Biochemist: The target is a bacterial acyltransferase, with this sequence: MKKIFFLISKVIIPLFYSQKYLTGRWFQYPNVEGYKWCWKAVFLQKILGKNRKVPWPISGQIVVGNKDNIHFDINDLNNFQHYGCYFQNYRGNITLGKGTYIAPNVGIITENHDLLNLDLHQKAQDVVIGEQCWIGMN

The starting minibinder is: HERVEARARDPDTGERERVDVVIERLSEDRVRSAIFLNGRFILIIEQPEPESSLAFFLRVDGRRFHVVVDWNKRAN

Predicted structure:
Amino acid sequence: MKKIFFLISKVIIPLFYSQKYLTGRWFQYPNVEGYKWCWKAVFLQKILGKNRKVPWPISGQIVVGNKDNIHFDINDLNNFQHYGCYFQNYRGNITLGKGTYIAPNVGIITENHDLLNLDLHQKAQDVVIGEQCWIGMN
Amino acid sequence: HERVEARARDPDTGERERVDVVIERLSEDRVRSAIFLNGRFILIIEQPEPESSLAFFLRVDGRRFHVVVDWNKRAN
Repeated sequence: MKKIFFLISKVIIPLFYSQKYLTGRWFQYPNVEGYKWCWKAVFLQKILGKNRKVPWPISGQIVVGNKDNIHFDINDLNNFQHYGCYFQNYRGNITLGKGTYIAPNVGIITENHDLLNLDLHQKAQDVVIGEQCWIGMN
Repeated sequence: HERVEARARDPDTGERERVDVVIERLSEDRVRSAIFLNGRFILIIEQPEPESSLAFFLRVDGRRFHVVVDWNKRAN
């Protein structure tokens, strides 16, 4: 059953997600978690359009402002499978170092939009969060 | 707004940099932390209020920083 699920997923899931993100440890048999994430996400994401433009499986409870402005190791795809996170990265790039975990309900924002401070002359920042960090630990 | 004591160090040299963290409570259990390095805005993290110190690495303009936000040293 597990092998059949893997083979079917390997044929069908690339119709919905970029092959680049369907590699690595989560998609290497006997690990089927990557494909499980894809099947869990595909209807809401690709049919109903929540996060449609994001080329990797992402929970409907997670928001990415600009898919091209966030960079991460494909083995850390787990960061997009839980809930409540938002990456408000419309102009600033975010890079997550290998092994870094972003806990549920964490927002990462690359721009200061406080109009009262009139800090509009500052450029959006390109931010690299180091390896093996976790953000939002209790 | 509340300020929290924070430190940043270059892990290769041990030199300290000034890190300011400005905390704004968004609700009963959520906080917004605006992080500034030497007066320059870096990023905002919004999260559930942490119970302990927060430590992480940042890399800005090719420089690395080990940032520690010590919630146990909050002013009043």

Structural biologist: Every structure and outcome here is computed by a prediction model, with no binding measured.

Biochemist: In the first step, should I expect E46K with F57L to leave binding intact, or change it?

Structural biologist: Change it for the worse, the model predicts. The binder's Glu46, on strand 5, hydrogen-bonds to target Tyr86, rests against Tyr86 and Ile109, and pairs backbones with Gly107. Phe57, on strand 6, pairs with target Gly130. The variant cannot be placed reliably. Reversing the charge at 46 may be responsible, but neither substitution is isolated.

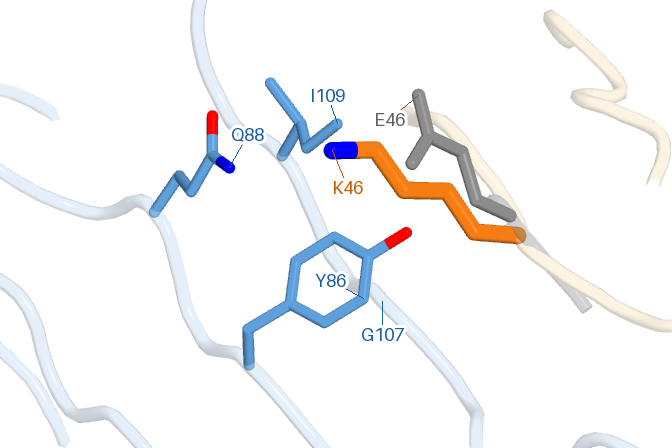
E46K near target Tyr86, Gly107 and Ile109, with the old side chain gray, the new one orange and target residues blue. Throughout, dashed lines are the polar contacts of just the one model drawn; the text counts only contacts that most of the models share.

Biochemist: Is E46K with R59L likely to hurt the interaction?

Structural biologist: Yes, it likely does. Arg59, on binder strand 6, lies against target Val128 and shares a backbone hydrogen bond with it. The variant's position is again uncertain. Lysine is the common suspect, since it cannot accept a hydrogen bond from the target's tyrosine as glutamate can.

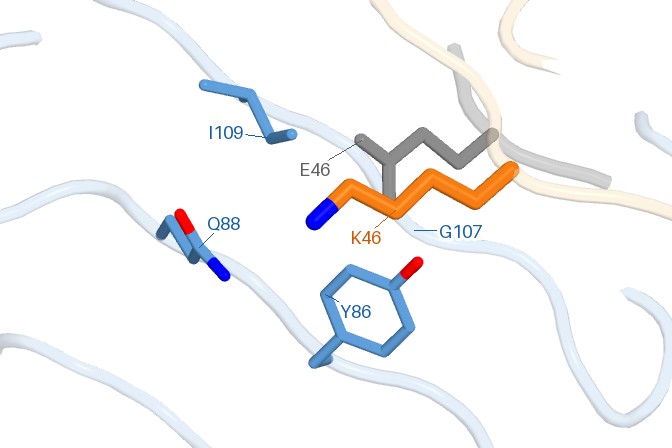
E46K, overlaid on the earlier pose, near target Tyr86, Gly107 and Ile109.

Biochemist: Would L43V with P48K help or hurt?

Structural biologist: Hurt, by prediction. On binder strand 5, Leu43 only grazes target Ile108 and Ile109, while Pro48 sits against Asn105. No dependable arrangement emerges afterward. Replacing a rigid ring with a flexible, charged chain could unsettle the strand, though valine may contribute.

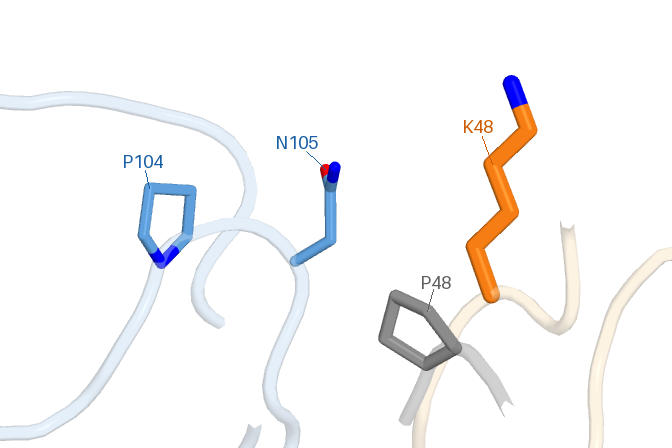
P48K beside target Pro104 and Asn105.

Biochemist: Tighter or looser binding after E46H with R59Y?

Structural biologist: Looser, as modelled, with no clear placement. Both positions gain rings, and histidine may not reproduce glutamate's hydrogen bond to target Tyr86. Every pair that replaces Glu46 has fared worse, so it probably matters.

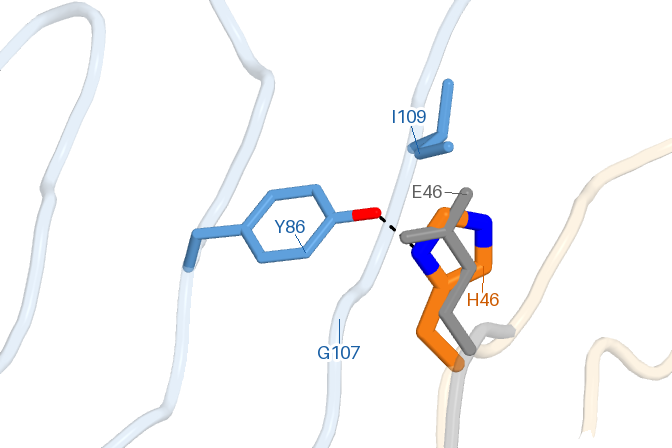
E46H beside target Tyr86, Gly107 and Ile109.

Biochemist: Does Q47Y with F56I compromise binding relative to the best design so far?

Structural biologist: No, it roughly matches it in the prediction. The binder's Gln47, on strand 5, hydrogen-bonds to the backbone of target Gly136, and Phe56, on strand 6, covers Cys133 and Ile135. The variant has no trustworthy placement, so contacts cannot explain the tie. The starting design stays.

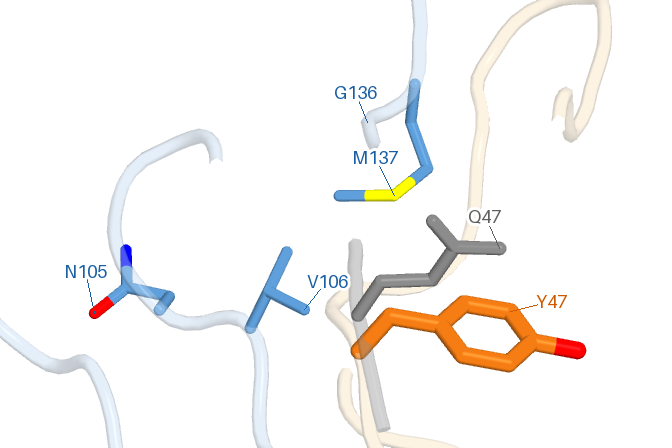
Q47Y near target Asn105, Val106, Gly136 and Met137.

Biochemist: Should I expect F41P with I44D to change binding?

Structural biologist: Yes, for the worse, computationally. On binder strand 5, Phe41 lies across the target loop of Thr110, Glu111 and Asn112, and Ile44 meets Ile109 through both backbone pairing and packing. The variant finds no convincing fit. Proline removes a backbone hydrogen-bond donor and aspartate puts charge against a hydrophobic residue, so either could be costly.

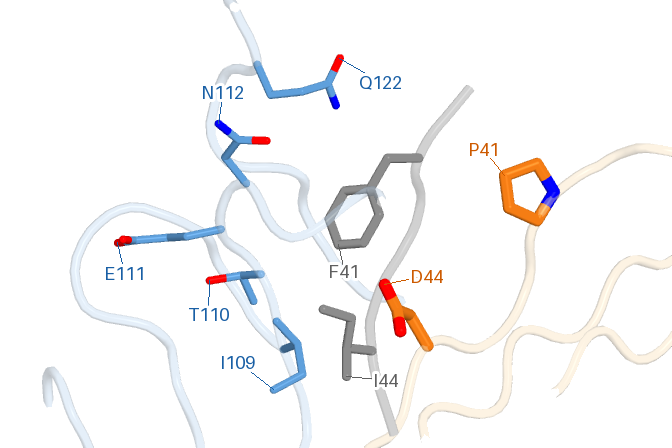
I44D and F41P near target Ile109, Thr110, Glu111 and Asn112.

Biochemist: Is R59A alone likely to hurt?

Structural biologist: No, it is predicted to help, and it is carried forward. Alanine keeps both the backbone hydrogen bond and the packing with target Val128. Arginine's long, charged chain seems dispensable, although the unchanged contacts don't explain the gain.

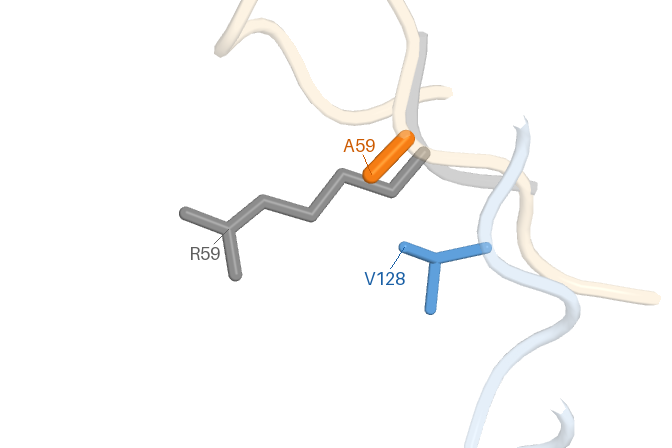
R59A beside target Val128.

Biochemist: Would E51T help or hurt?

Structural biologist: Neither, really, in the model. Glu51 sits in a binder loop without lasting target contact, and threonine merely brushes target Met137. The position looks peripheral, and this step is not kept.

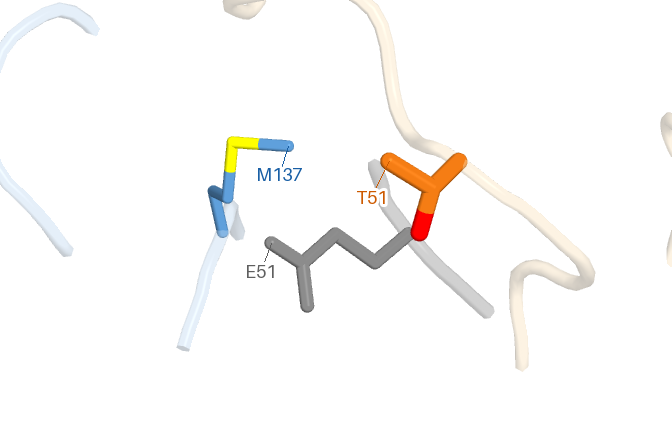
E51T near target Met137.

Biochemist: Tighter or looser after P48G?

Structural biologist: Looser, the model suggests. Glycine gives up proline's packing on target Asn105 and hardly reaches Met137. Binder Leu43 gains contact with target Val127, apparently without compensating. As with lysine here, losing the ring's shape and rigidity may be the cost.

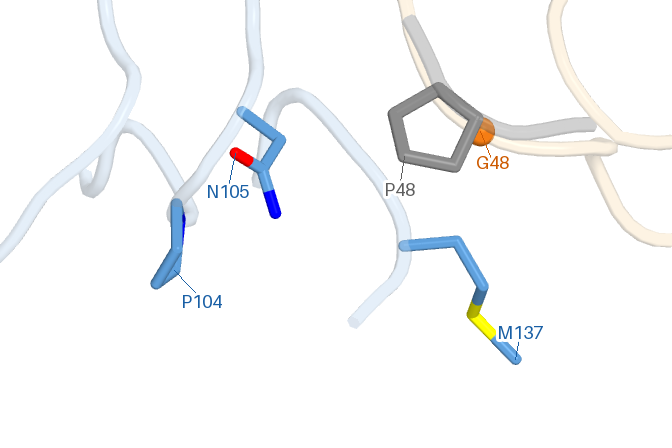
P48G near target Pro104, Asn105 and Met137.

Biochemist: Does F41L with L54M compromise binding?

Structural biologist: Yes, it is predicted to. Leucine at 41 loses phenylalanine's hold on the target loop and only skims Asn112 and Gln125. On binder strand 6, position 54 goes from grazing target Trp134 to packing against Ile135. Binder Arg30 also loses its hydrogen bond to target Tyr86, so the losses seem to outweigh the new contact.

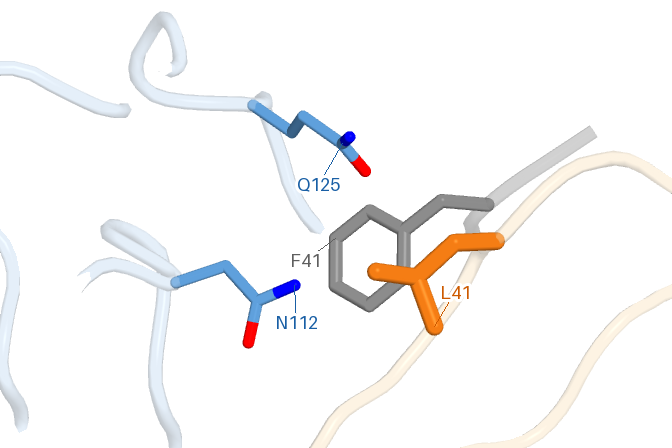
F41L near target Asn112 and Gln125, with the old binder overlaid on the new pose.

Biochemist: Should I expect F41L with E51T to leave binding intact?

Structural biologist: No, the prediction worsens, and the binder's placement becomes unclear. E51T alone was about neutral, which points to losing the ring that covered target Thr110, Glu111 and Asn112.

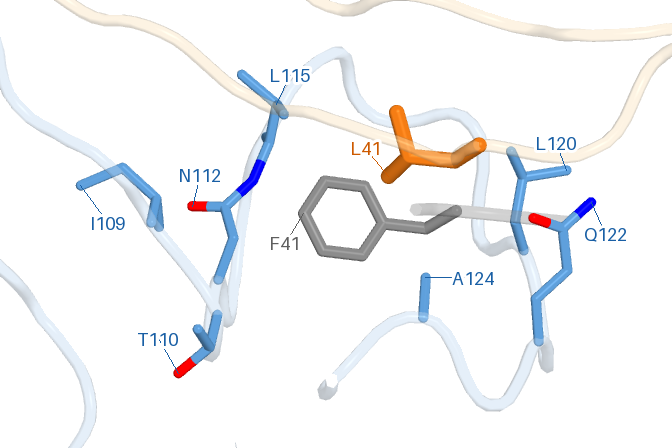
F41L near target Ile109, Thr110 and Asn112.

Biochemist: Is R16P with F41L likely to hurt?

Structural biologist: Yes, it likely hurts, and the model settles on no reliable complex. Arg16 is in a binder loop with no consistent target contact. Proline could disturb that loop, but Phe41 is the residue whose contacts are at stake.

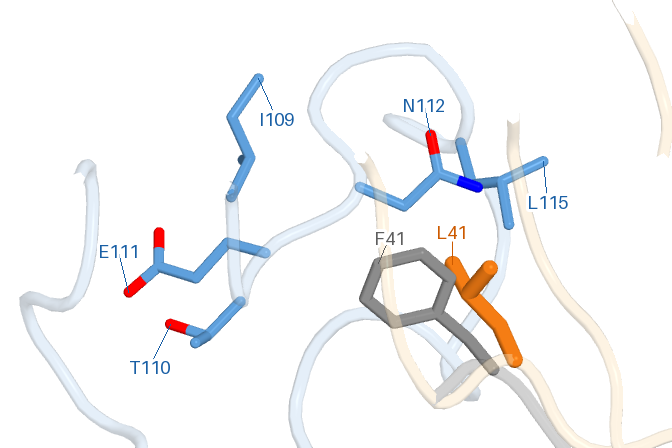
F41L, overlaid on the earlier pose, near target Thr110, Glu111 and Asn112.

Biochemist: Would I23L with L54M help or hurt?

Structural biologist: Help, by a large predicted margin, and both are carried forward. Position 23, on binder strand 3, has no persistent target contact before or after. Methionine at 54, longer and more flexible than leucine, again reaches target Ile135, this time with Phe41 present. That hydrophobic contact is a plausible cause, but I23L could act through the binder's fold.

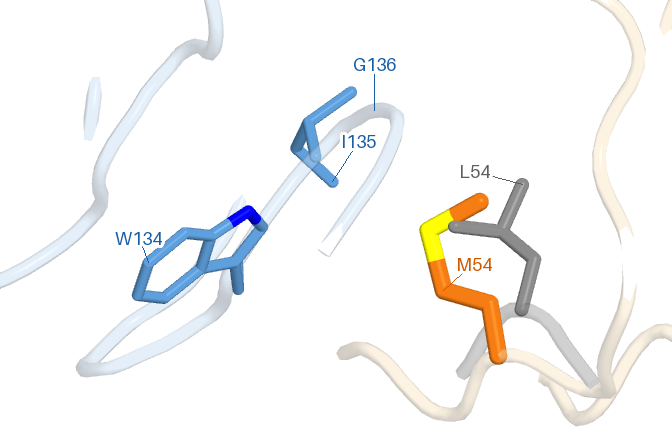
L54M beside target Trp134, Ile135 and Gly136.

Biochemist: Tighter or looser after E51T with M54Q?

Structural biologist: Tighter, as computed, and both are kept. Thr51 makes no lasting target contact. Gln54 trades packing on target Ile135 for a hydrogen bond to the backbone of Gly136. Glutamine offers methionine's reach with a polar tip, which plausibly suits that backbone, though this step doesn't separate the substitutions.

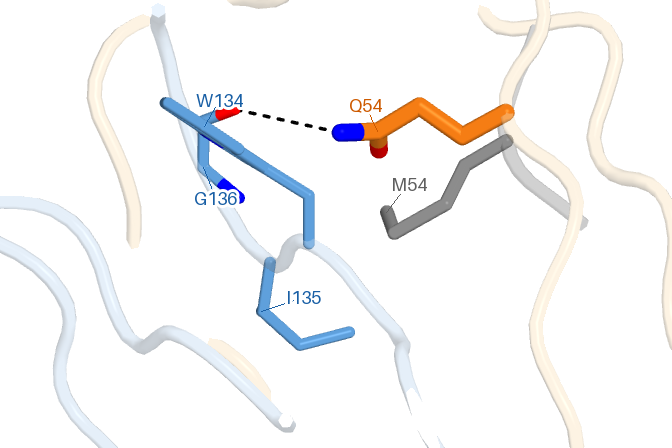
M54Q beside target Trp134, Ile135 and Gly136.

Biochemist: Does E5A with F41L compromise binding relative to the best design so far?

Structural biologist: Yes, severely, in the prediction. Glu5, in a binder loop, has no regular target contact. Phe41 by now also packs against target Gln122, and its backbone hydrogen-bonds to Gln125. The variant cannot be positioned with any certainty, and I suspect the missing ring.

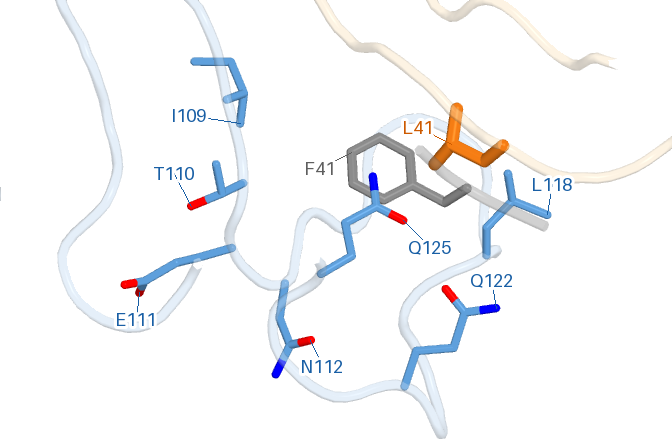
F41L near target Thr110, Glu111, Asn112, Gln122 and Gln125.

Biochemist: Should I expect F41L with Q54M to change binding?

Structural biologist: Yes, the model makes it much worse. Leu41 leaves phenylalanine's partners for target Leu120, and Met54 swaps the Gly136 hydrogen bond for packing on Ile135. Binder Arg30 loses its bond to target Tyr86, Arg40 its packing on Gln125, and Ile42 its packing on Val127, which Leu43 now touches. Methionine served well earlier, so leucine is the likelier cause.

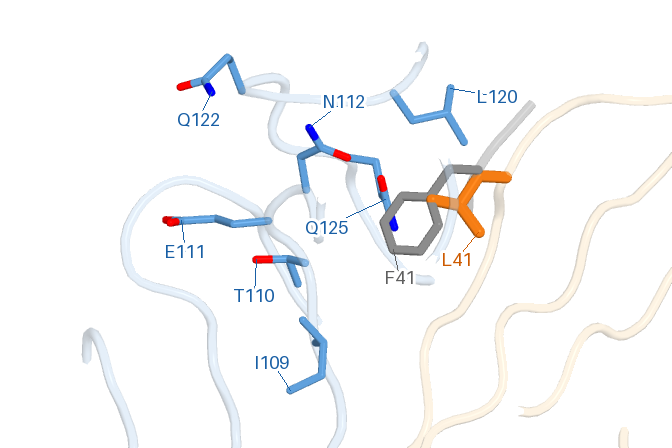
F41L near target Asn112, Leu120, Gln122 and Gln125.

Biochemist: Is F41L by itself likely to hurt?

Structural biologist: Yes, the predicted loss is large. Leucine keeps only a glancing touch on target Gln125, and the binder shifts. Its Arg30, Arg40 and Ile42 lose the same contacts as before. Binder Glu24 now meets target Leu116, and Gln54 bonds to the backbone of Trp134, without rescuing it. This step isolates the substitution: hydrophobicity alone seems insufficient, and the broad, flat ring probably holds the binder in place.

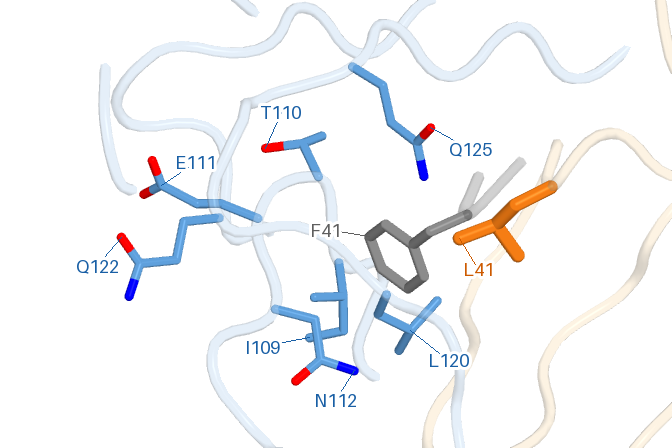
F41L near target Thr110, Glu111, Asn112, Gln122 and Gln125.

Biochemist: Which design is best overall?

Structural biologist: The one carrying I23L, E51T, L54Q and R59A, predicted to be far better than the start, with a confidently modelled interface: HERVEARARDPDTGERERVDVVLERLSEDRVRSAIFLNGRFILIIEQPEPTSSQAFFLAVDGRRFHVVVDWNKRAN

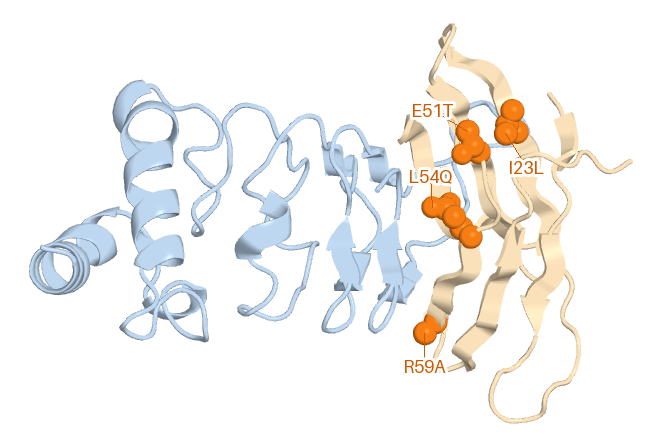
The final complex, with the target pale blue, the binder pale orange and side chains that differ from the start as orange spheres.

Biochemist: What does this target want from a binder?

Structural biologist: The predictions favor two strands that pair with its backbone: binder Ile44 and Glu46 with target Ile109 and Gly107, and binder Phe57 and Ala59 with target Gly130 and Val128. Hydrophobic side chains fill in around them, with binder Ile42 on target Val127, Ile45 on Ile108 and Ile135, Phe56 on Cys133 and Ile135, and Leu58 on Ile129. Binder Arg30 and Glu46 hydrogen-bond to target Tyr86, and Arg40 to Gln125.

They also favor phenylalanine at binder position 41, proline at 48, a long side chain such as glutamine at 54 to reach target Gly136, and small alanine at 59. They argue against leucine at 41 and glycine at 48. Lysine or histidine at 46, proline at 41, aspartate at 44 and lysine at 48 also look best avoided, though each appears only alongside another substitution.